Interviewer: What is the target?

Designer: An HPt domain-containing protein from Microlunatus. The site is a mostly helical surface combining hydrophobic side chains with a run of arginines.

Interviewer: The target sequence is: MSEKNDTNAGRPSADGQSRSGGDPTTDISSGTSSGTSPDAAEALHRVADIADRARERNIGRAGDLAAWASIGRAGRISAEQRGEAAEIAHQLAGSAGTFGYQAATDVAREVERLFGEADGAEAWTRLTECVRDLVRRLQEPPELTALE

The starting binder, an 85-residue minibinder, is: MSKEKKLKFLLEILEDLDAEYDSVSKEDEELYYKTYGIIAKMTRGVANGGEFSEKKMEEVIKNAKEMKNDKLAEKAEEMLKEAKQ

A model of the two together, with the target as the first chain:
């Protein structure tokens, strides 16, 4: 059995966003930064675009974890599948904190641990609740919750 | 260094980070995410008229060397060097 870990943690340019010259008409370059400079506007757009892609990826990871938690709660998850799920949780934890979701990072680390150790219905119920919490948090805007 | 030049450096760094995302080893993954977050936050700060932290850029350089990402380290060092002019 050679199912690879399909942790898809970085397809940055599969749908590469072209540079958007979003301000089509204003004097883009009178040679000084008066108001919002074109370079500042482009930088903010690129940061936001990258952040949105990372958030979408983490929302996808949380959805995968929810599916694995459901399968595990039904008693149909293999040891290999538990390892795959723990890996997804690990990547989510590493990404979420970086992106401004520190509380989600803490929850994802618990999800990772539970996929590795869960035994019995109570553990799987707790795991399911943790994953639901992850999904909820990632659908909210990022906050200043200890991101520094 | 002008704000626009700082932003161009940071954008190039972000694009390189994004392009190398798929090739990051599992061992370096957490450090990679931390480094990406530093650069993204720094970019937002500079775009909003602030300065960037030389300490944080030095952290980026240290992380890049630990990941053996020579391209990232070189770009970050060049940006820091130009900021000191």
């Amino acid at each position: 059995m050679s199912e690879k870990n399909d942790t898809n943690a970085g397809r940055p340019s599969a749908d590469g966003q072209s540079r958007s010259g979003g301000d089509p008409t204003t004097d883009i370059s009178s040679g000084t930064s008066s108001g919002t400079s074109p370079d500042a506007a482009e930088a903010l757009h690129r940061v936001a675009d990258i952040a949105d892609r990372a958030r979408e990826r983490n929302i996808g990871r949380a959805g995968d974890l929810a599916a694995w938690a459901s399968i595990g709660r039904a008693g149909r998850i293999s040891a290999e599948q538990r390892g795959e799920a723990a890996e997804i949780a690990h990547q989510l934890a590493g990404s979420a904190g970086t992106f401004g979701y520190q509380a989600a990072t803490d929850v994802a680390r618990e999800v990772e641990r539970l996929f590795g150790e869960a035994d019995g219905a109570e553990a799987w119920t707790r795991l399911t609740e943790c994953v639901r919490d992850l999904v909820r948090r990632l659908q909210e805007p990022p906050e200043l919750t200890a991101l520094e | 260094m002008s704000k626009e030049k700082k932003l161009k450096f940071l954008l190039e760094i972000l694009e390189d980070l994004d392009a190398e995302y798929d090739s990051v080893s599992k061992e370096d993954e957490e450090l990679y995410y931390k480094t990406y977050g530093i650069i993204a936050k720094m970019t937002r700060g500079v775009a909003n008229g602030g300065e960037f932290s030389e300490k944080k850029m030095e952290e980026v350089i240290k992380n890049a060397k630990e990941m053996k990402n020579d391209k990232l380290a070189e770009k970050a060092e060049e940006m820091l060097k130009e900021a000191k002019q």

How do they meet?

Designer: The binder's first helix runs along the target from Asp39 to Arg57, while its second reaches target Glu87, Gln91 and Thr98. All structures and outcomes here are computed, and none is measured.

Interviewer: Each candidate mutates the best design so far and is compared with it. Binder Ala40 only grazes target Val47. Does p.Ala40His do anything to binding?

Designer: Not really, it's predicted to be neutral, so alanine stays. Histidine rests against target Val47 and Phe99, but contacts elsewhere are both gained and lost, perhaps cancelling out.

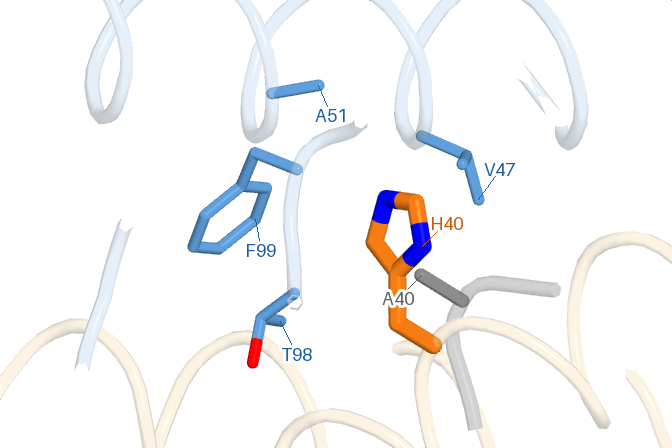
The p.Ala40His mutation near target Val47 and Phe99, with the old side chain gray, the new one orange and target residues blue. Each close-up shows one of several predicted models, with close polar atoms joined by dashes; a bond that most other predictions lack is treated as absent in the text.

Interviewer: Binder Asp18 forms a salt bridge with target Arg53. Is the binder improved by p.Asp18Glu?

Designer: It appears so, with a large predicted gain, and this becomes the best design so far. Glutamate pairs with target Arg46 as well as Arg53 and lies against Ile50. Its extra methylene probably supplies useful reach and packing, despite the like charge of target Asp49 nearby.

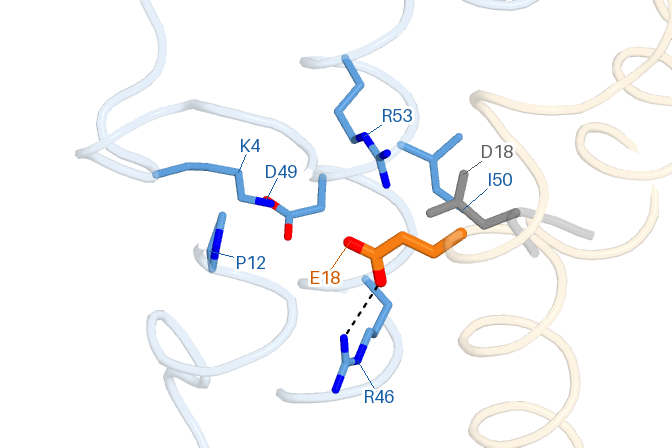
The p.Asp18Glu mutation with target Arg46, Asp49, Ile50 and Arg53.

Interviewer: Binder Lys8 now just brushes target Asp39. How does p.Lys8Gly affect the favourability of binding?

Designer: It goes down in the prediction, so lysine stays. Glycine makes no lasting contact, and binder Glu15 loses its salt bridge to target Arg46. Glycine's flexibility may loosen the first helix.

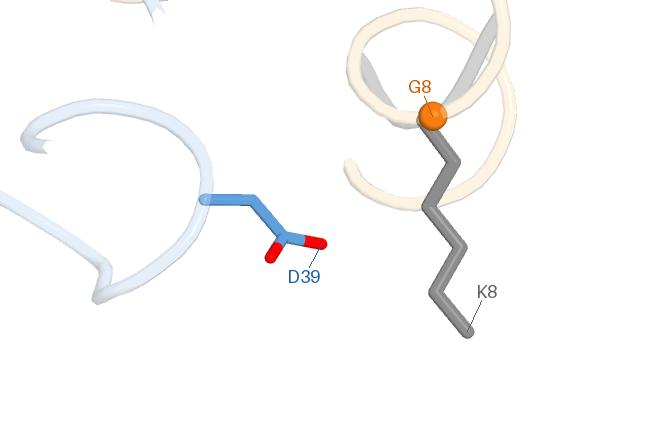
The p.Lys8Gly mutation beside target Asp39.

Interviewer: Binder Arg44 hydrogen-bonds to the backbone of target Ala146 and leans on Leu147. Summarise the consequence of p.Arg44Glu.

Designer: Greatly reduced predicted binding, so it is dropped. The binder cannot be placed with confidence. Glutamate cannot donate that hydrogen bond, and its charge may suit the target's acidic tail poorly.

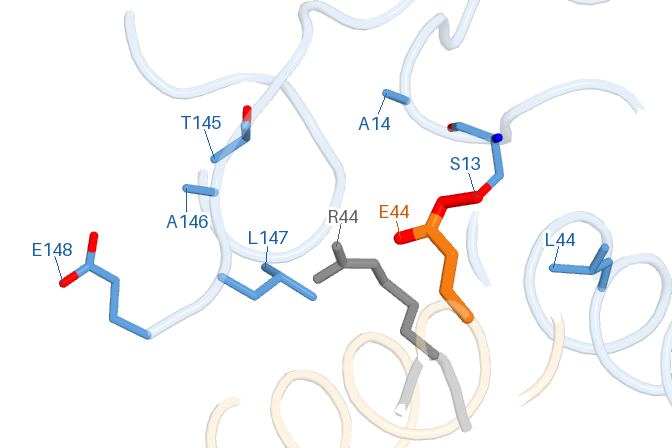
The p.Arg44Glu mutation with target Ala146, Leu147 and Glu148.

Interviewer: Binder Tyr21 lies against target Arg53, Ala54 and Arg57, with a backbone hydrogen bond to Arg57. Predict the consequence of p.Tyr21Glu.

Designer: Probably stronger engagement, and this is now the best design so far. The binder shifts, and glutamate forms salt bridges with target Arg57 and Arg61. A negative charge seems to suit this basic patch better than an aromatic ring.

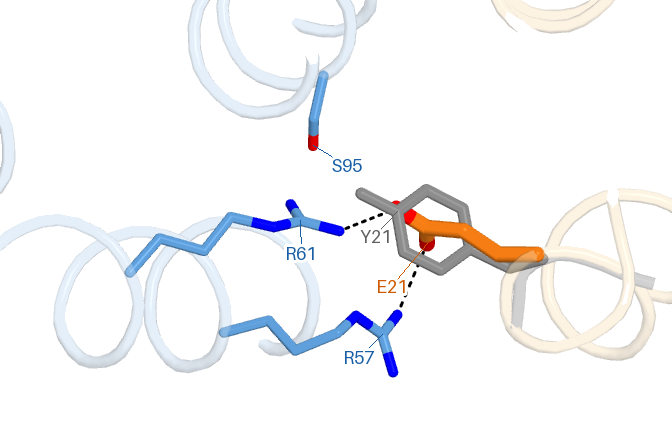
The p.Tyr21Glu mutation with target Arg57 and Arg61, the old binder overlaid on the new pose.

Interviewer: Binder Tyr33 covers target Gly94 and Ser95. Does p.Tyr33Asn do anything to binding?

Designer: Yes, it's predicted to weaken it, so tyrosine stays. Asparagine hydrogen-bonds to the backbone of target Gly94 and makes a backbone hydrogen bond with Thr98, but leaves Ser95. A broad ring probably covers these small residues better.

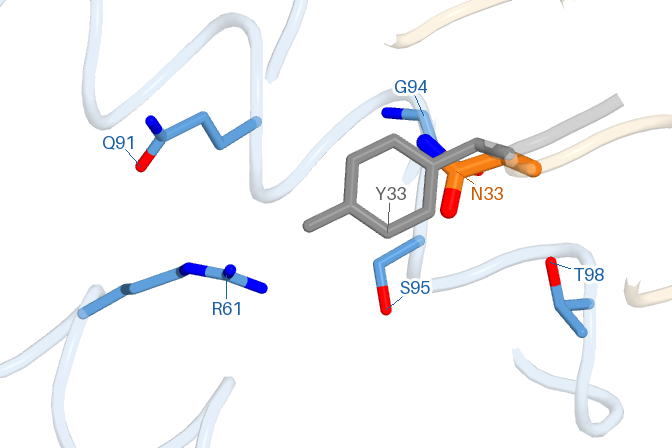
The p.Tyr33Asn mutation with target Gly94, Ser95 and Thr98.

Interviewer: Binder Glu15 forms a salt bridge with target Arg46. Is p.Glu15Gln an improvement?

Designer: It appears not; predicted binding worsens, and glutamate is kept. Glutamine hardly reaches the arginine, and the binder moves. The side chains are similar in size, which points to the lost charge.

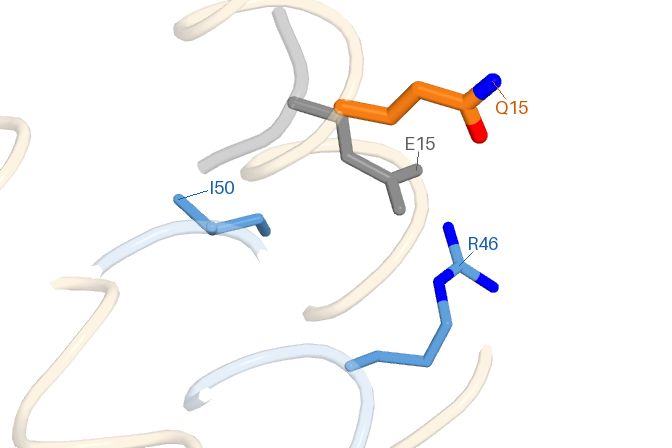
The p.Glu15Gln mutation with target Arg46 and Ile50.

Interviewer: Binder Glu21 pairs with target Arg57 and Arg61. How does p.Glu21Ile affect the favourability of binding?

Designer: The computed favourability falls sharply, so glutamate stays. Isoleucine only skims target Arg57, and the pose changes somewhat. A hydrocarbon side chain presumably offers these arginines nothing to replace the salt bridges.

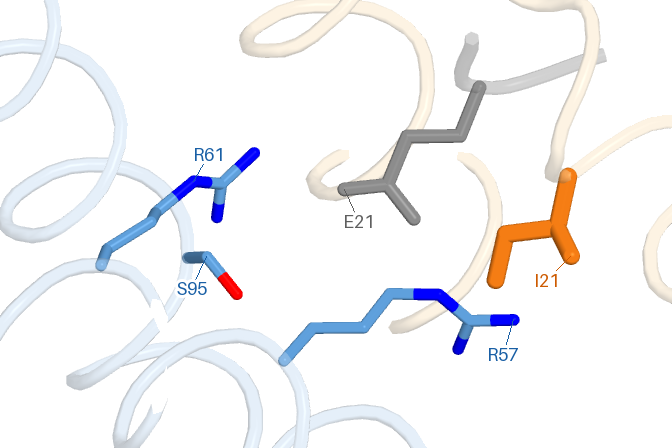
The p.Glu21Ile mutation with target Arg57 and Arg61.

Interviewer: In the current pose, binder Arg44 rests on target Val47. Summarise the effect of p.Arg44Lys.

Designer: Essentially unaltered predicted binding, and arginine remains. Lysine touches target Val47 and Leu147. Given the glutamate result, a long, positive side chain seems to matter more than arginine's particular tip.

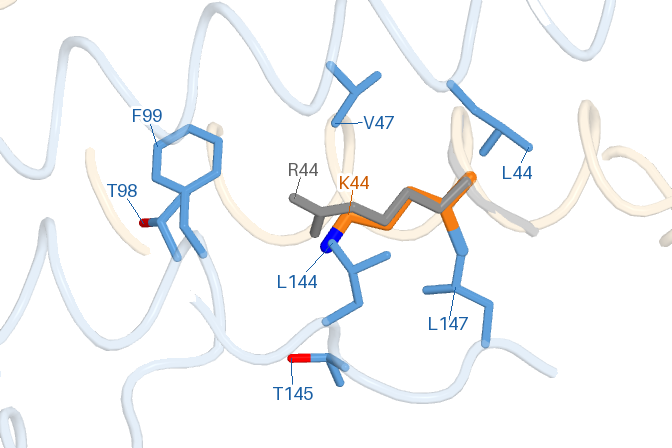
The p.Arg44Lys mutation with target Val47 and Leu147.

Interviewer: Binder Lys41 sits against target Glu148. What do you predict for p.Lys41Tyr?

Designer: Probably much weaker engagement, so it is set aside. Tyrosine meets target Leu144 and Thr145 instead, the binder shifts, and binder Lys26 loses its salt bridge to target Glu87. A flexible positive residue may fit better beside the acidic tail.

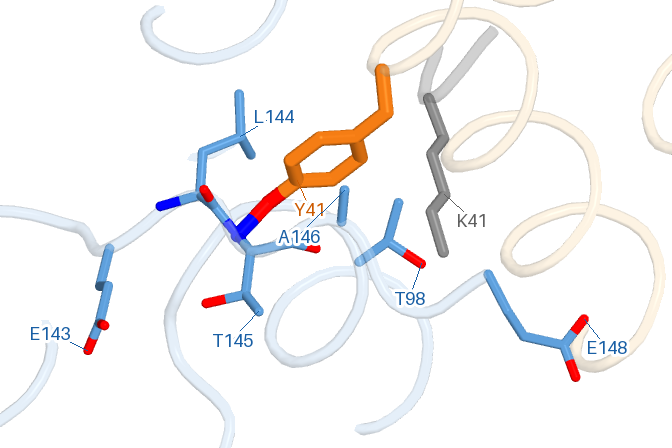
The p.Lys41Tyr mutation with target Leu144, Thr145 and Glu148.

Interviewer: With binder Lys41 still against target Glu148, does p.Lys41Ile do anything to binding?

Designer: Yes, it weakens modelled binding greatly, and lysine stays. Isoleucine reaches target Leu147, but the binder moves again. As with tyrosine, binder Leu14 leaves target Val47 and binder Glu18 leaves target Ile50, suggesting that the new contact comes at the first helix's expense.

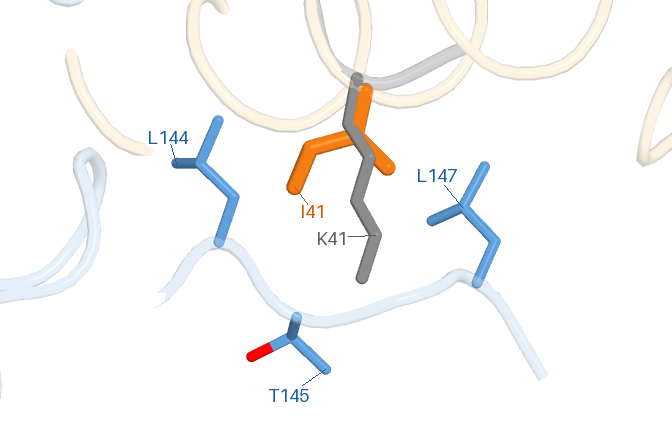
The p.Lys41Ile mutation with target Leu144, Thr145 and Leu147, the old binder overlaid on the new pose.

Interviewer: Back to binder Glu21, partnered by target Arg57 and Arg61. Is the binder improved by p.Glu21Pro?

Designer: It appears not; predicted binding is far worse, so proline is discarded. It scarcely touches target Arg57, and in the shifted pose binder Glu18 loses its salt bridge to target Arg53. Proline may distort the helix, though isoleucine suggests that losing the charge is already costly.

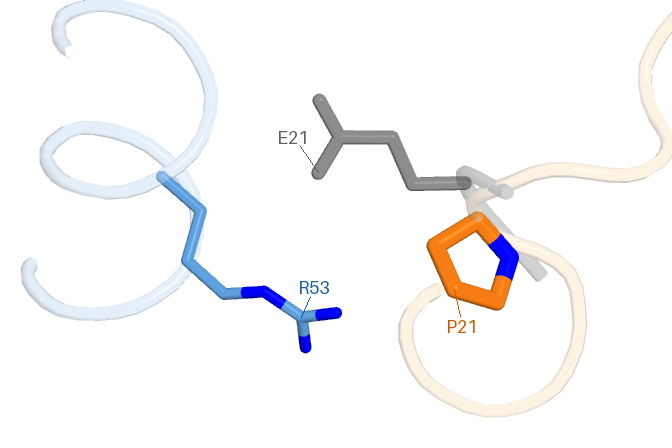
The p.Glu21Pro mutation with target Arg53, the old binder overlaid on the new pose.

Interviewer: Binder Ala47 nestles against target Leu44. How is favourability affected by p.Ala47Arg?

Designer: It drops steeply in the model, so alanine stays. The binder adopts a different pose, with arginine hydrogen-bonded to the backbone of target Thr98. The original spot probably lacks room for a long, charged side chain.

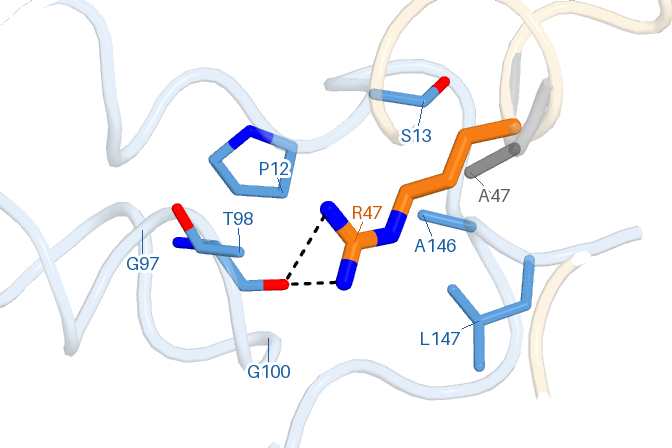
The p.Ala47Arg mutation with target Gly97, Thr98 and Gly100, the old binder overlaid on the new pose.

Interviewer: Binder Glu18 touches target Ile50 and pairs with Arg53. Summarise the consequence of p.Glu18Ile.

Designer: Much reduced predicted binding, so glutamate is retained. No reliable pose emerges, leaving no contacts to interpret. Isoleucine might suit target Ile50, but cannot supply the salt bridge, which is likely an anchor.

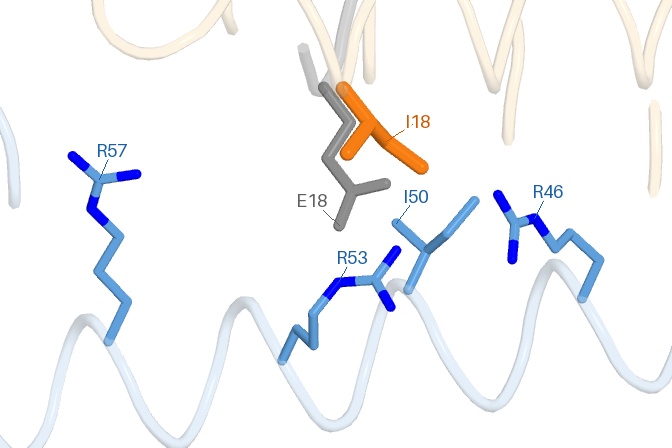
The p.Glu18Ile mutation with target Arg46, Ile50, Arg53 and Arg57.

Interviewer: Return to binder Glu15 and its salt bridge with target Arg46. What do you predict for p.Glu15Lys?

Designer: Probably far weaker engagement, so it isn't carried forward. Lysine finds no stable partner, and binder Leu14 and Glu18 lose hydrophobic contacts. Reversing the charge costs more than neutralising it did, consistent with repulsion from the arginine.

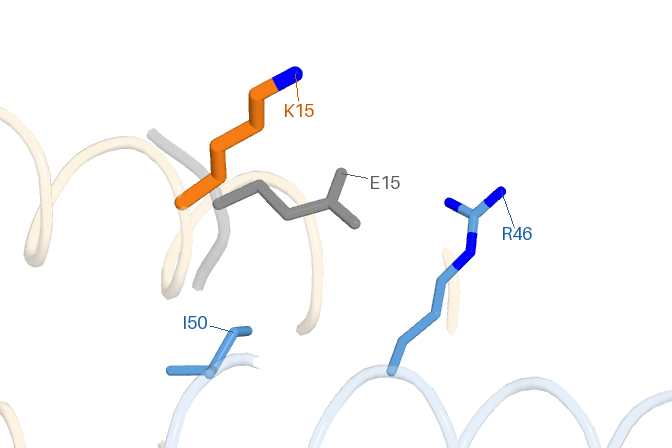
The p.Glu15Lys mutation with target Arg46 and Ile50.

Interviewer: Binder Leu14 packs against target Val47 and Ile50. Does p.Leu14Glu do anything to binding?

Designer: Yes, it's expected to weaken it, and leucine stays. The binder shifts, and glutamate keeps only target Ile50. Although arginines lie nearby, this spot is hydrophobic, and a charge here probably pays for shedding water with little return.

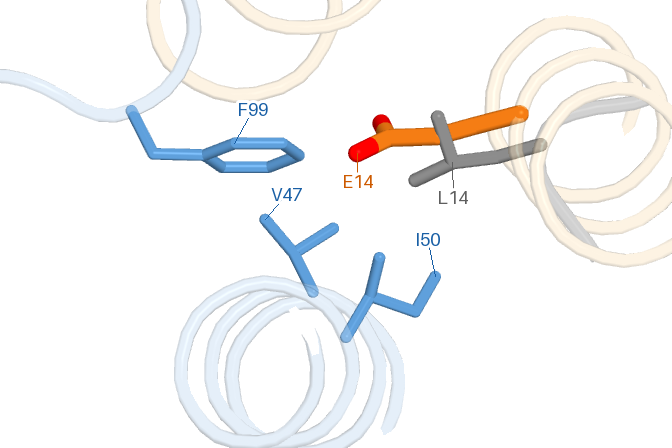
The p.Leu14Glu mutation with target Val47, Ile50 and Phe99.

Interviewer: Again take binder Glu18, against target Ile50 and Arg53. Is p.Glu18Arg an improvement?

Designer: It appears not; computed binding worsens, so glutamate stays. Arginine lies against target Arg53, putting like charges together, the pose shifts, and binder Glu21 loses its salt bridge to target Arg61. That it costs less than isoleucine suggests a long side chain can salvage some packing without the salt bridge.

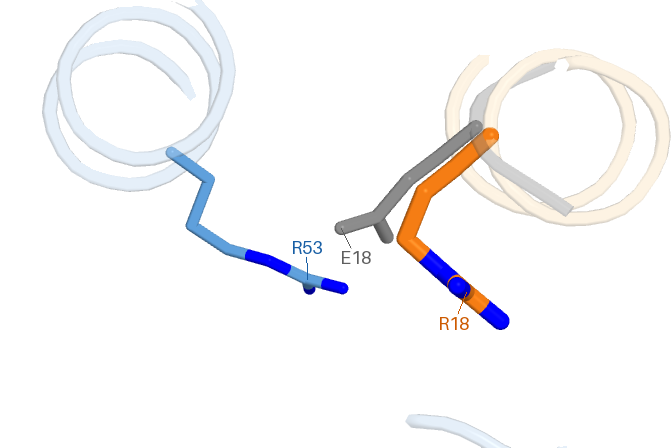
The p.Glu18Arg mutation with target Arg53, the old binder overlaid on the new pose.

Interviewer: Binder Leu11 rests on target Ala43 and Arg46. How does p.Leu11Asn affect favourability?

Designer: It goes down a long way in the prediction, so leucine is kept. Asparagine touches target Glu42 and Ala43 and hydrogen-bonds to Arg46, but the binder slides and its Leu7 and Leu14 change partners. The polar contact apparently cannot replace leucine's hydrophobic fit.

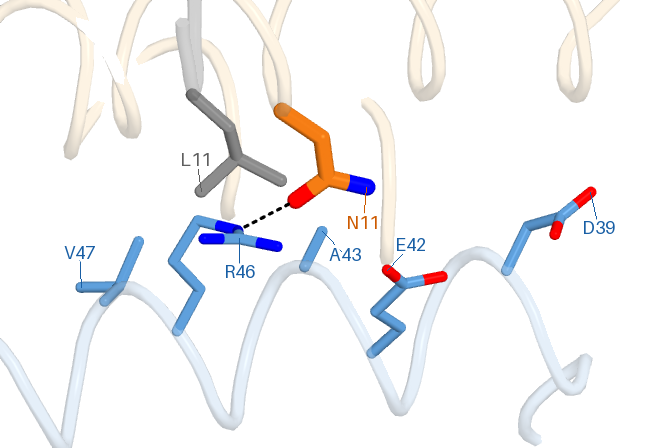
The p.Leu11Asn mutation with target Glu42, Ala43 and Arg46.

Interviewer: Binder Tyr36 lies against target Thr98 and Phe99. Summarise the consequence of p.Tyr36Met.

Designer: Enhanced predicted binding, and the mutation is kept. Methionine touches only target Thr98, while binder Tyr33 takes over from binder Glu29 in hydrogen-bonding to target Gln91, and binder Ala47 gains contact with target Ala40. A slimmer side chain may let the second helix settle, though methionine's own contacts don't explain the gain.

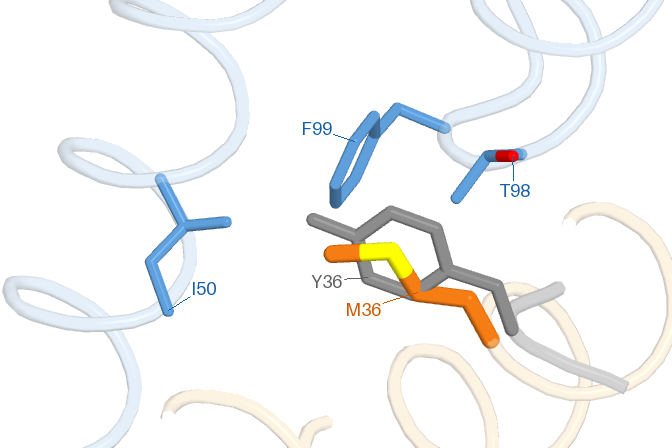
The p.Tyr36Met mutation with target Ile50, Thr98 and Phe99.

Interviewer: Which design is best overall?

Designer: The one carrying p.Asp18Glu, p.Tyr21Glu and p.Tyr36Met. It is predicted to bind far better than the start, with a confidently modelled interface.

Its sequence is: MSKEKKLKFLLEILEDLEAEEDSVSKEDEELYYKTMGIIAKMTRGVANGGEFSEKKMEEVIKNAKEMKNDKLAEKAEEMLKEAKQ

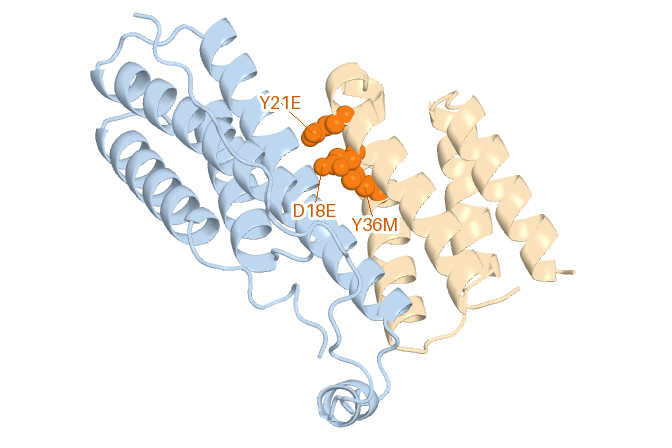
The final complex, with the target pale blue, the binder pale orange and side chains that differ from the start as orange spheres.

Interviewer: What does this target want from a binder?

Designer: On the binder's first helix, the predictions favor glutamates at 15, 18 and 21, facing target Arg46, Arg53, and Arg57 with Arg61, respectively. Beside them, they favor leucines at 11 and 14, against target Ala43 and Ile50.

On the second helix, they favor tyrosine at 33 over target Gly94 and Ser95, methionine at 36 against target Thr98, lysine at 41, arginine or lysine at 44, and a small residue at 47 against target Leu44. Position 40 accepts alanine or histidine.

They argue against removing or reversing the charges facing the arginines, making the leucine positions polar, putting glycine or proline in the first helix, and placing hydrophobic residues at 41, an acid at 44 or a long, charged side chain at 47.